Q: A histidine from the signature motif of Fic proteins lies in a loop at this site. The target is a Fic family protein from Salicibibacter, and the binder is a nanobody.

Target sequence: MIFRVLTKGYITSVVTRPLTECLIRNIHSLILKGIDTDQAGAYRRQDVVITGASHSVTPHLKIADDLEELMRWYTSALENNKGHSIEIAAILHSKFVNIHPFLDGNGRTGRLLMNFELMRAGYLPVIIQVDDRQKYYEALDHAGVNNDYTMLIDMVASLEVGALEKYLELL

Starting nanobody: QVQLVESGGGLVQAGGSLRLSCAASGFPFDDYDMYWYRQAPGKEREWVAAIDDIGRVAEYADSVKGRFTISRDNAKNTVYLQMNSLKPEDTAVYYCYVRYGGEYWGQGTQVTVSA

Folding the sequences together gives this model.
Amino acid sequence: MIFRVLTKGYITSVVTRPLTECLIRNIHSLILKGIDTDQAGAYRRQDVVITGASHSVTPHLKIADDLEELMRWYTSALENNKGHSIEIAAILHSKFVNIHPFLDGNGRTGRLLMNFELMRAGYLPVIIQVDDRQKYYEALDHAGVNNDYTMLIDMVASLEVGALEKYLELL
Amino acid sequence: QVQLVESGGGLVQAGGSLRLSCAASGFPFDDYDMYWYRQAPGKEREWVAAIDDIGRVAEYADSVKGRFTISRDNAKNTVYLQMNSLKPEDTAVYYCYVRYGGEYWGQGTQVTVSA
Repeated sequence: MIFRVLTKGYITSVVTRPLTECLIRNIHSLILKGIDTDQAGAYRRQDVVITGASHSVTPHLKIADDLEELMRWYTSALENNKGHSIEIAAILHSKFVNIHPFLDGNGRTGRLLMNFELMRAGYLPVIIQVDDRQKYYEALDHAGVNNDYTMLIDMVASLEVGALEKYLELL
Repeated sequence: QVQLVESGGGLVQAGGSLRLSCAASGFPFDDYDMYWYRQAPGKEREWVAAIDDIGRVAEYADSVKGRFTISRDNAKNTVYLQMNSLKPEDTAVYYCYVRYGGEYWGQGTQVTVSA
């Protein structure tokens, strides 16, 4: 995929459209398909808490508003060229998981959204390996508490470099 | 194959504490939310607590809020339930649960709270 994009004018990425709230719900619906049809694509109707803290993620009554705000941020970032595509993908991931809109599958959905944006921008998808788990948890916590995405961005960039290097080895 | 094995149950006096563990295997544990349920004699199984895949976000049934804490250690593929200020009404078999291509239950661990 990335290699074909580098051949300039050969292939526009099949996934060229930006994410939408509707697409987020469809992705979640696919993740939960066959397991919990009542919850697939449906926002939670109850509040949840962050472990070890007295504060919570988005209150359930504000999920729709916070997702709308997320989509406005995302559209603005793309239209105004505000940051590298890896930065946009990482920040999108962090903002989504801090909304936590579903009862189940928020982690998997959030990682798929990050990879969707990476692939839309012409990058390979990344996988957080066992050896990267602690860095990932720390980066997410740091971003959620401090609104400082640098740890997460650096991690995603390193994973992307690793993915591209492995792809080139197979050529 | 998915396996969930609960432990740490027992007999405790009201006001006491227990810590339950659930060892998980046979699926990608750190990608999946984990759950505790319980079933008292003659009653339907009821949800107790949930924790997201990275251990950051938790949810509790109203009857246990402020007394129970769910946590997980993804390096050990284990989910925990710390139960404090136990009441006789907490007496039940406690089950670990996951949705992974289907519903999977552990065999349960008995918790008995005496007056």

What kind of evidence is there?

A: All structures and binding outcomes here are computed estimates, and none has been measured. Numbering is sequential along each chain, so that histidine is the target's H100. Each candidate makes swaps in the nanobody and is compared with the parent sequence, the best design so far.

Q: G102 in CDR3 only grazes target I35. What does G102R do to the strength of the complex?

A: Nothing notable is predicted. Arginine also just brushes I35, apparently finding no partner for its charge. The parent sequence stays.

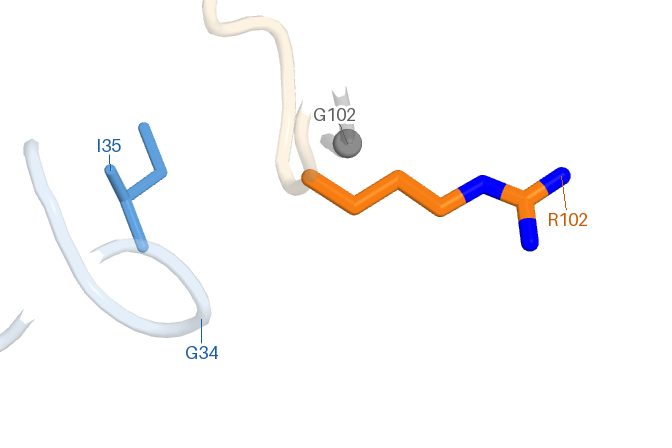
G102R beside target G34 and I35, with the old side chain gray, the new one orange and target residues blue. Only one of the repeated predictions is pictured each time, with dashes for its possible hydrogen bonds; the text follows the consensus of the predictions, so the two can differ.

Q: R56 in CDR2 hydrogen-bonds to target T51 through its backbone, and also to target N98. How would you characterise the impact of R56P on the bound state?

A: The modelled bound state is destabilised. Proline holds no lasting contact, and nanobody D30 and I54 lose their partners, though new contacts form elsewhere. Lacking a backbone NH, proline probably suits the pairing with T51 poorly.

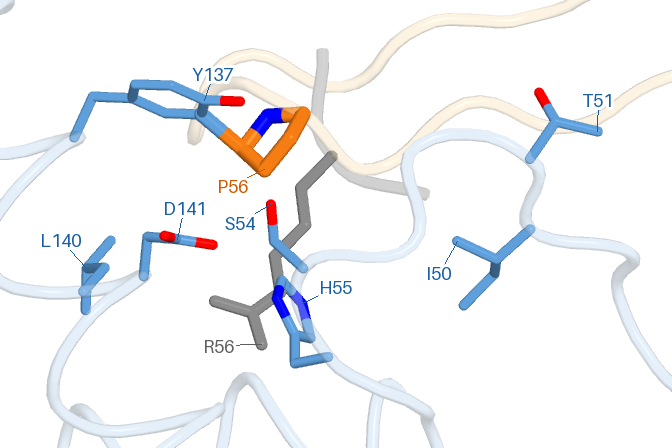
R56P near target T51, H55 and D141.

Q: Would ordering R56I, at that same contact with T51 and N98, give me a better binder than I have now?

A: No, a far worse one is predicted, with no reliable placement on the target. Isoleucine keeps the NH, so arginine's long, polar side chain seems to matter too.

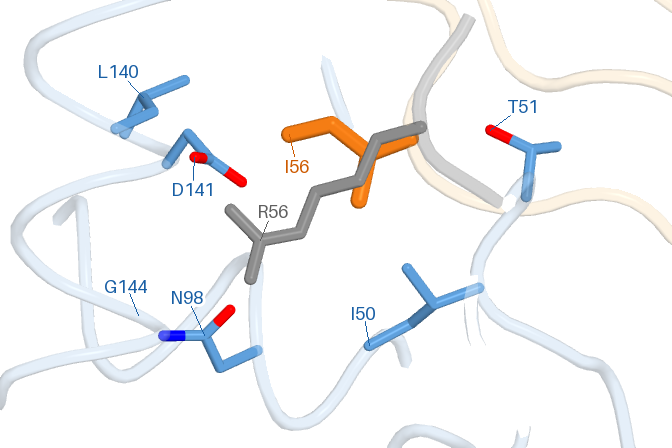
R56I laid onto the earlier design's pose, near target T51, N98 and D141.

Q: In CDR1, Y32 rests against target R108 and Y35 hydrogen-bonds to target D104. What do Y32L and Y35T together do to the complex?

A: They greatly weaken it in the prediction, leaving the binding position uncertain. Leucine lacks a flat ring to lay against arginine, and threonine may be too short to reach D104. Either could be responsible.

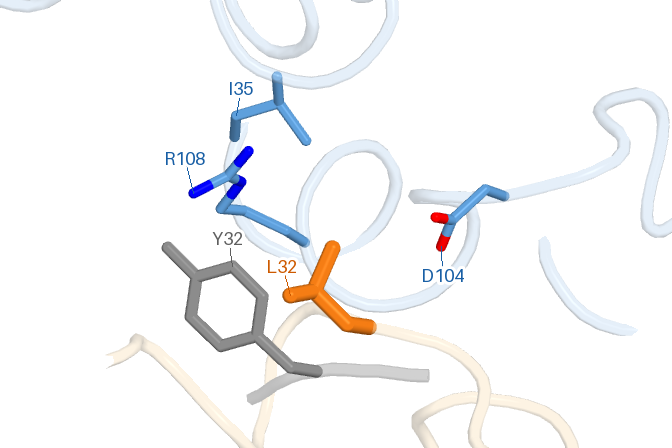
Y32L near target I35, D104 and R108.

Q: D53 in CDR2 forms a salt bridge with target R111. How does D53N affect the bound state?

A: It is predicted to be severely destabilised, and no dependable arrangement emerges. Asparagine is about the same size but neutral, which suggests that the negative charge is needed.

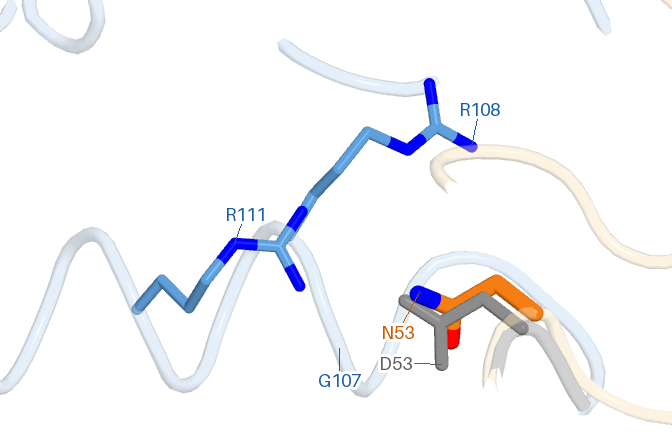
D53N near target G107, R108 and R111.

Q: E59 in CDR2 hydrogen-bonds to target Q46 and lies against both Q46 and V48. Would E59L give me a better binder?

A: Yes, a better binder is expected. Leucine gives up the hydrogen bond but still touches both residues, and nanobody Y35 settles against target D104. A hydrocarbon side chain probably suits V48 better than a charged one. E59L joins the parent sequence.

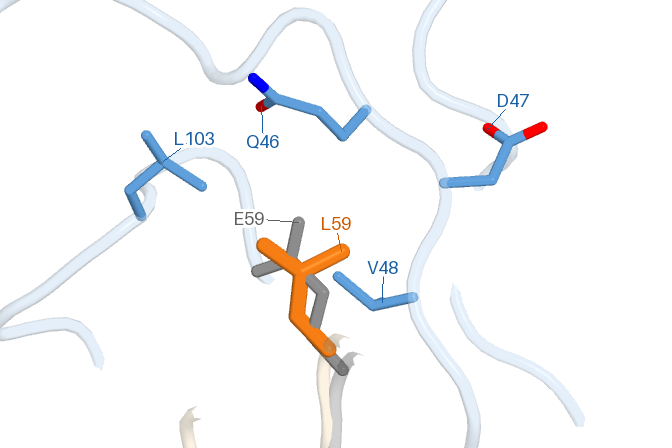
E59L near target Q46, V48 and L103.

Q: In this parent sequence, R56 holds target T51 through backbone hydrogen bonds. What does R56G do to the strength of the complex?

A: It sharply weakens the modelled complex. Glycine keeps no stable contact, although nanobody D30 gains a backbone hydrogen bond to target R133. The added flexibility may loosen this stretch of CDR2.

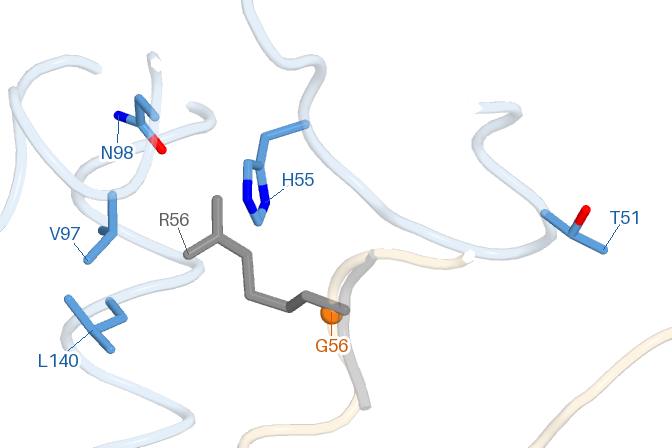
R56G near target T51, H55 and N98.

Q: Y32 leans on target R108, while R99 in CDR3 touches target I35 and forms salt bridges with D36 and D104. What is the impact of Y32T with R99L on the bound state?

A: The computed bound state is heavily destabilised, with no trustworthy docking. The pair removes a ring beside arginine and a positive charge beside aspartates. Both losses could matter, but their effects cannot be separated.

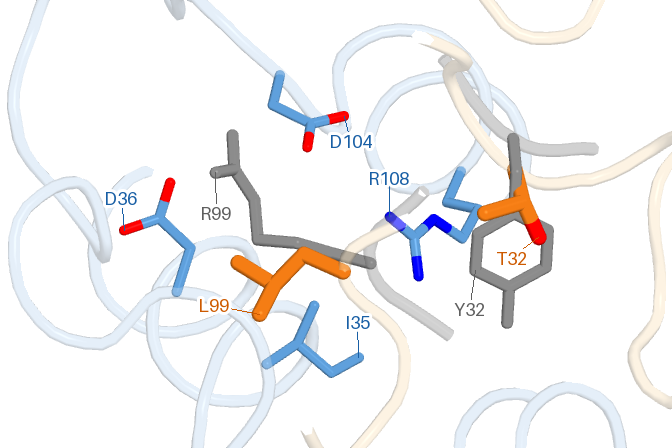
R99L and Y32T near target I35, D36, D104 and R108.

Q: R99 has those same partners, and E103 in CDR3 has no regular one. Would ordering R99K with E103G give me a better binder?

A: Yes, the prediction is a better binder. Lysine retains target I35 and D36 but lets go of D104, G103 stays out of contact, and nanobody D33 loses a hydrogen bond to the backbone of target G105. These contacts do not explain the gain, and neither swap can take sole credit. Both are carried forward.

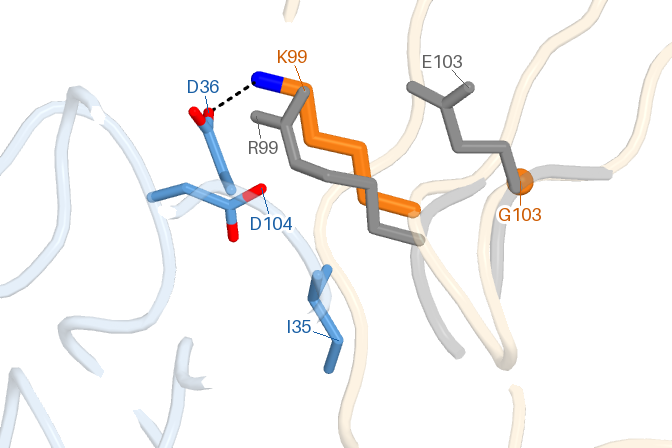
R99K and E103G near target I35, D36 and D104.

Q: D31 in CDR1 lies against target R108, bonds to it through the backbone, and forms salt bridges with R111 and R133. What does D31N do to the complex?

A: Nothing notable, by the prediction. Asparagine keeps the backbone bond and hydrogen-bonds to R111, so a neutral polar group seems sufficient. The parent sequence keeps D31.

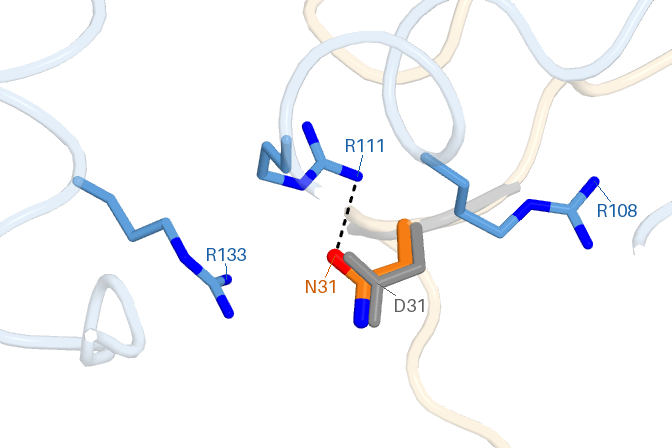
D31N near target R108, R111 and R133.

Q: Y35 hydrogen-bonds to target D104, and I54 in CDR2 sits against target Y137. How would you characterise the bound state with Y35H and I54M?

A: It is essentially unaltered in the model. Histidine preserves the D104 bond, and methionine spreads across target Y136, Y137 and L140. Each plausibly fills its predecessor's role, but the wider contact brings the pair no clear benefit. Neither is kept.

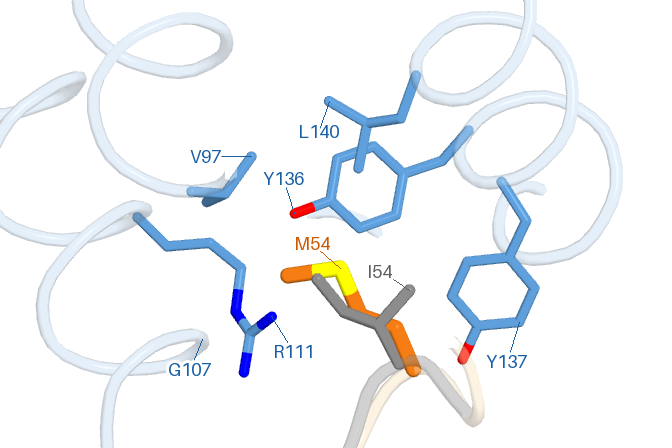
I54M near target Y136, Y137 and L140.

Q: D30 in CDR1 now rests on target R133 without a salt bridge, and G102 has no persistent contact. Would D30V with G102R give me a better binder?

A: Yes, a better one is predicted. Valine stays against R133 and adds a backbone hydrogen bond to it, while R102 finds no partner. G102R alone made little difference in an earlier background, which points tentatively to valine, perhaps suiting the hydrocarbon stem of R133. Both enter the parent sequence.

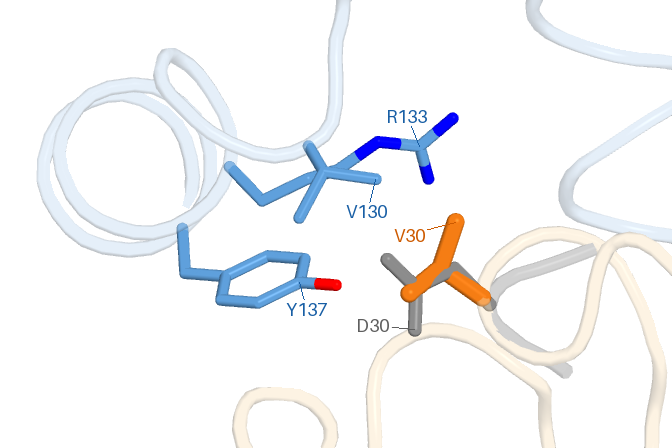
D30V near target V130, R133 and Y137.

Q: D53 still pairs with target R111. What does D53E do to the strength of the complex?

A: It weakens the predicted complex, even though glutamate keeps R111, adds a salt bridge to target R133 and touches G107. The contacts alone do not account for this, but the longer side chain may be crowded.

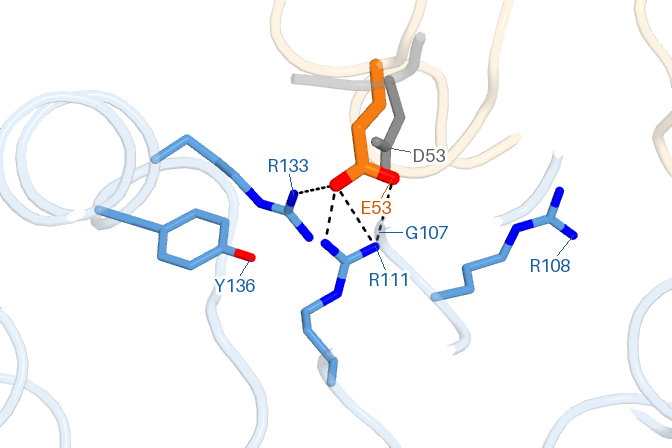
D53E near target G107, R111 and R133.

Q: D33 in CDR1 presses against the like-charged target D104. R56 bonds to target T51 and H55, and now forms a salt bridge with D141. How do D33N and R56G affect the bound state?

A: The modelled bound state is greatly destabilised. N33 hydrogen-bonds to D104 and the backbone of target L103. G56 retains a backbone bond to T51 but loses H55 and D141, while nanobody G55 and Y60 lose their contacts. R56G was already costly alone, so it may mask any benefit from relieving the repulsion.

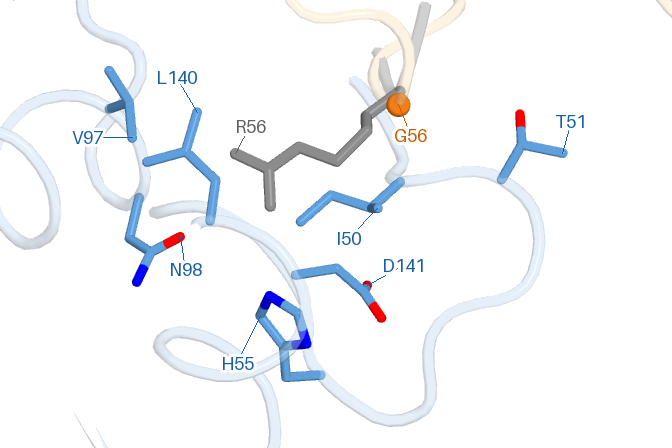
R56G near target T51, H55 and D141.

Q: D31 still engages target R108, R111 and R133. Would ordering D31S give me a better binder?

A: No, a much worse binder is expected. Only the backbone bond to R108 survives. Since asparagine is tolerated, serine's likely problem is being too short to reach R111.

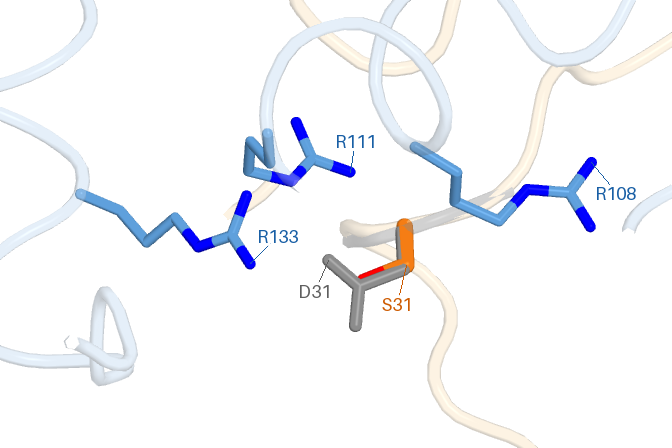
D31S near target R108, R111 and R133.

Q: G55 in CDR2 bonds through its backbone to target T51, and K99 contacts target I35 and D36. What do G55R and K99F do to the complex?

A: They weaken it considerably in the prediction. R55 turns to target Q134 and Y137, F99 moves to target L32, K33 and G34, and nanobody Y60 loses target V49. The new contacts probably cannot replace the T51 bond and the D36 salt bridge, though the blame cannot be divided.

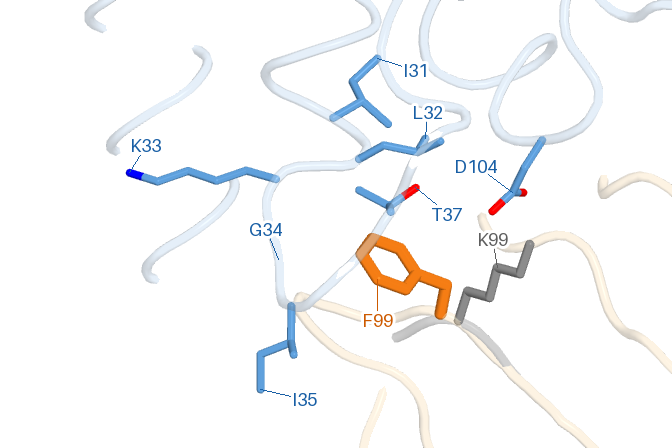
K99F near target L32, K33, G34 and I35.

Q: Which design comes out best?

A: The one carrying D30V, E59L, R99K, G102R and E103G. It is predicted to bind far better than the start, with a confidently modelled interface.

Final nanobody: QVQLVESGGGLVQAGGSLRLSCAASGFPFVDYDMYWYRQAPGKEREWVAAIDDIGRVALYADSVKGRFTISRDNAKNTVYLQMNSLKPEDTAVYYCYVKYGRGYWGQGTQVTVSA

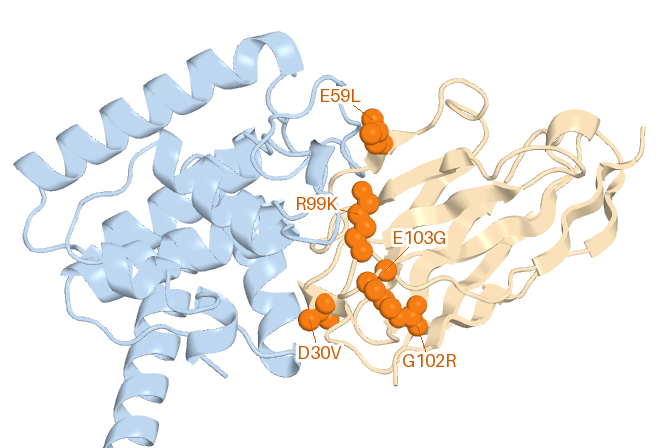
The final complex, with the target pale blue, the nanobody pale orange and side chains that differ from the start as orange spheres.

Q: What does this target want from a binder?

A: Facing the target's R108, R111 and R133, the predictions favor aspartate at nanobody position 53, aspartate or asparagine at 31 and, more tentatively, valine at 30 and tyrosine at 32. They favor CDR2 pairing its backbone with target V49 and T51, with arginine at 56 and probably glycine at 55. Nonpolar side chains suit 59, against target V48, and 54, against target Y137, while D52 and V57 cover target H100. A hydrogen-bond donor at 35 meets target D104, and a positive charge at 99 meets target D36.

The predictions argue against neutralising or lengthening D53, shortening D31 to serine, or replacing R56 with proline, isoleucine or glycine. Hydrophobic residues at 99 and smaller ones at 32 also look unfavorable, though these appear only in paired swaps.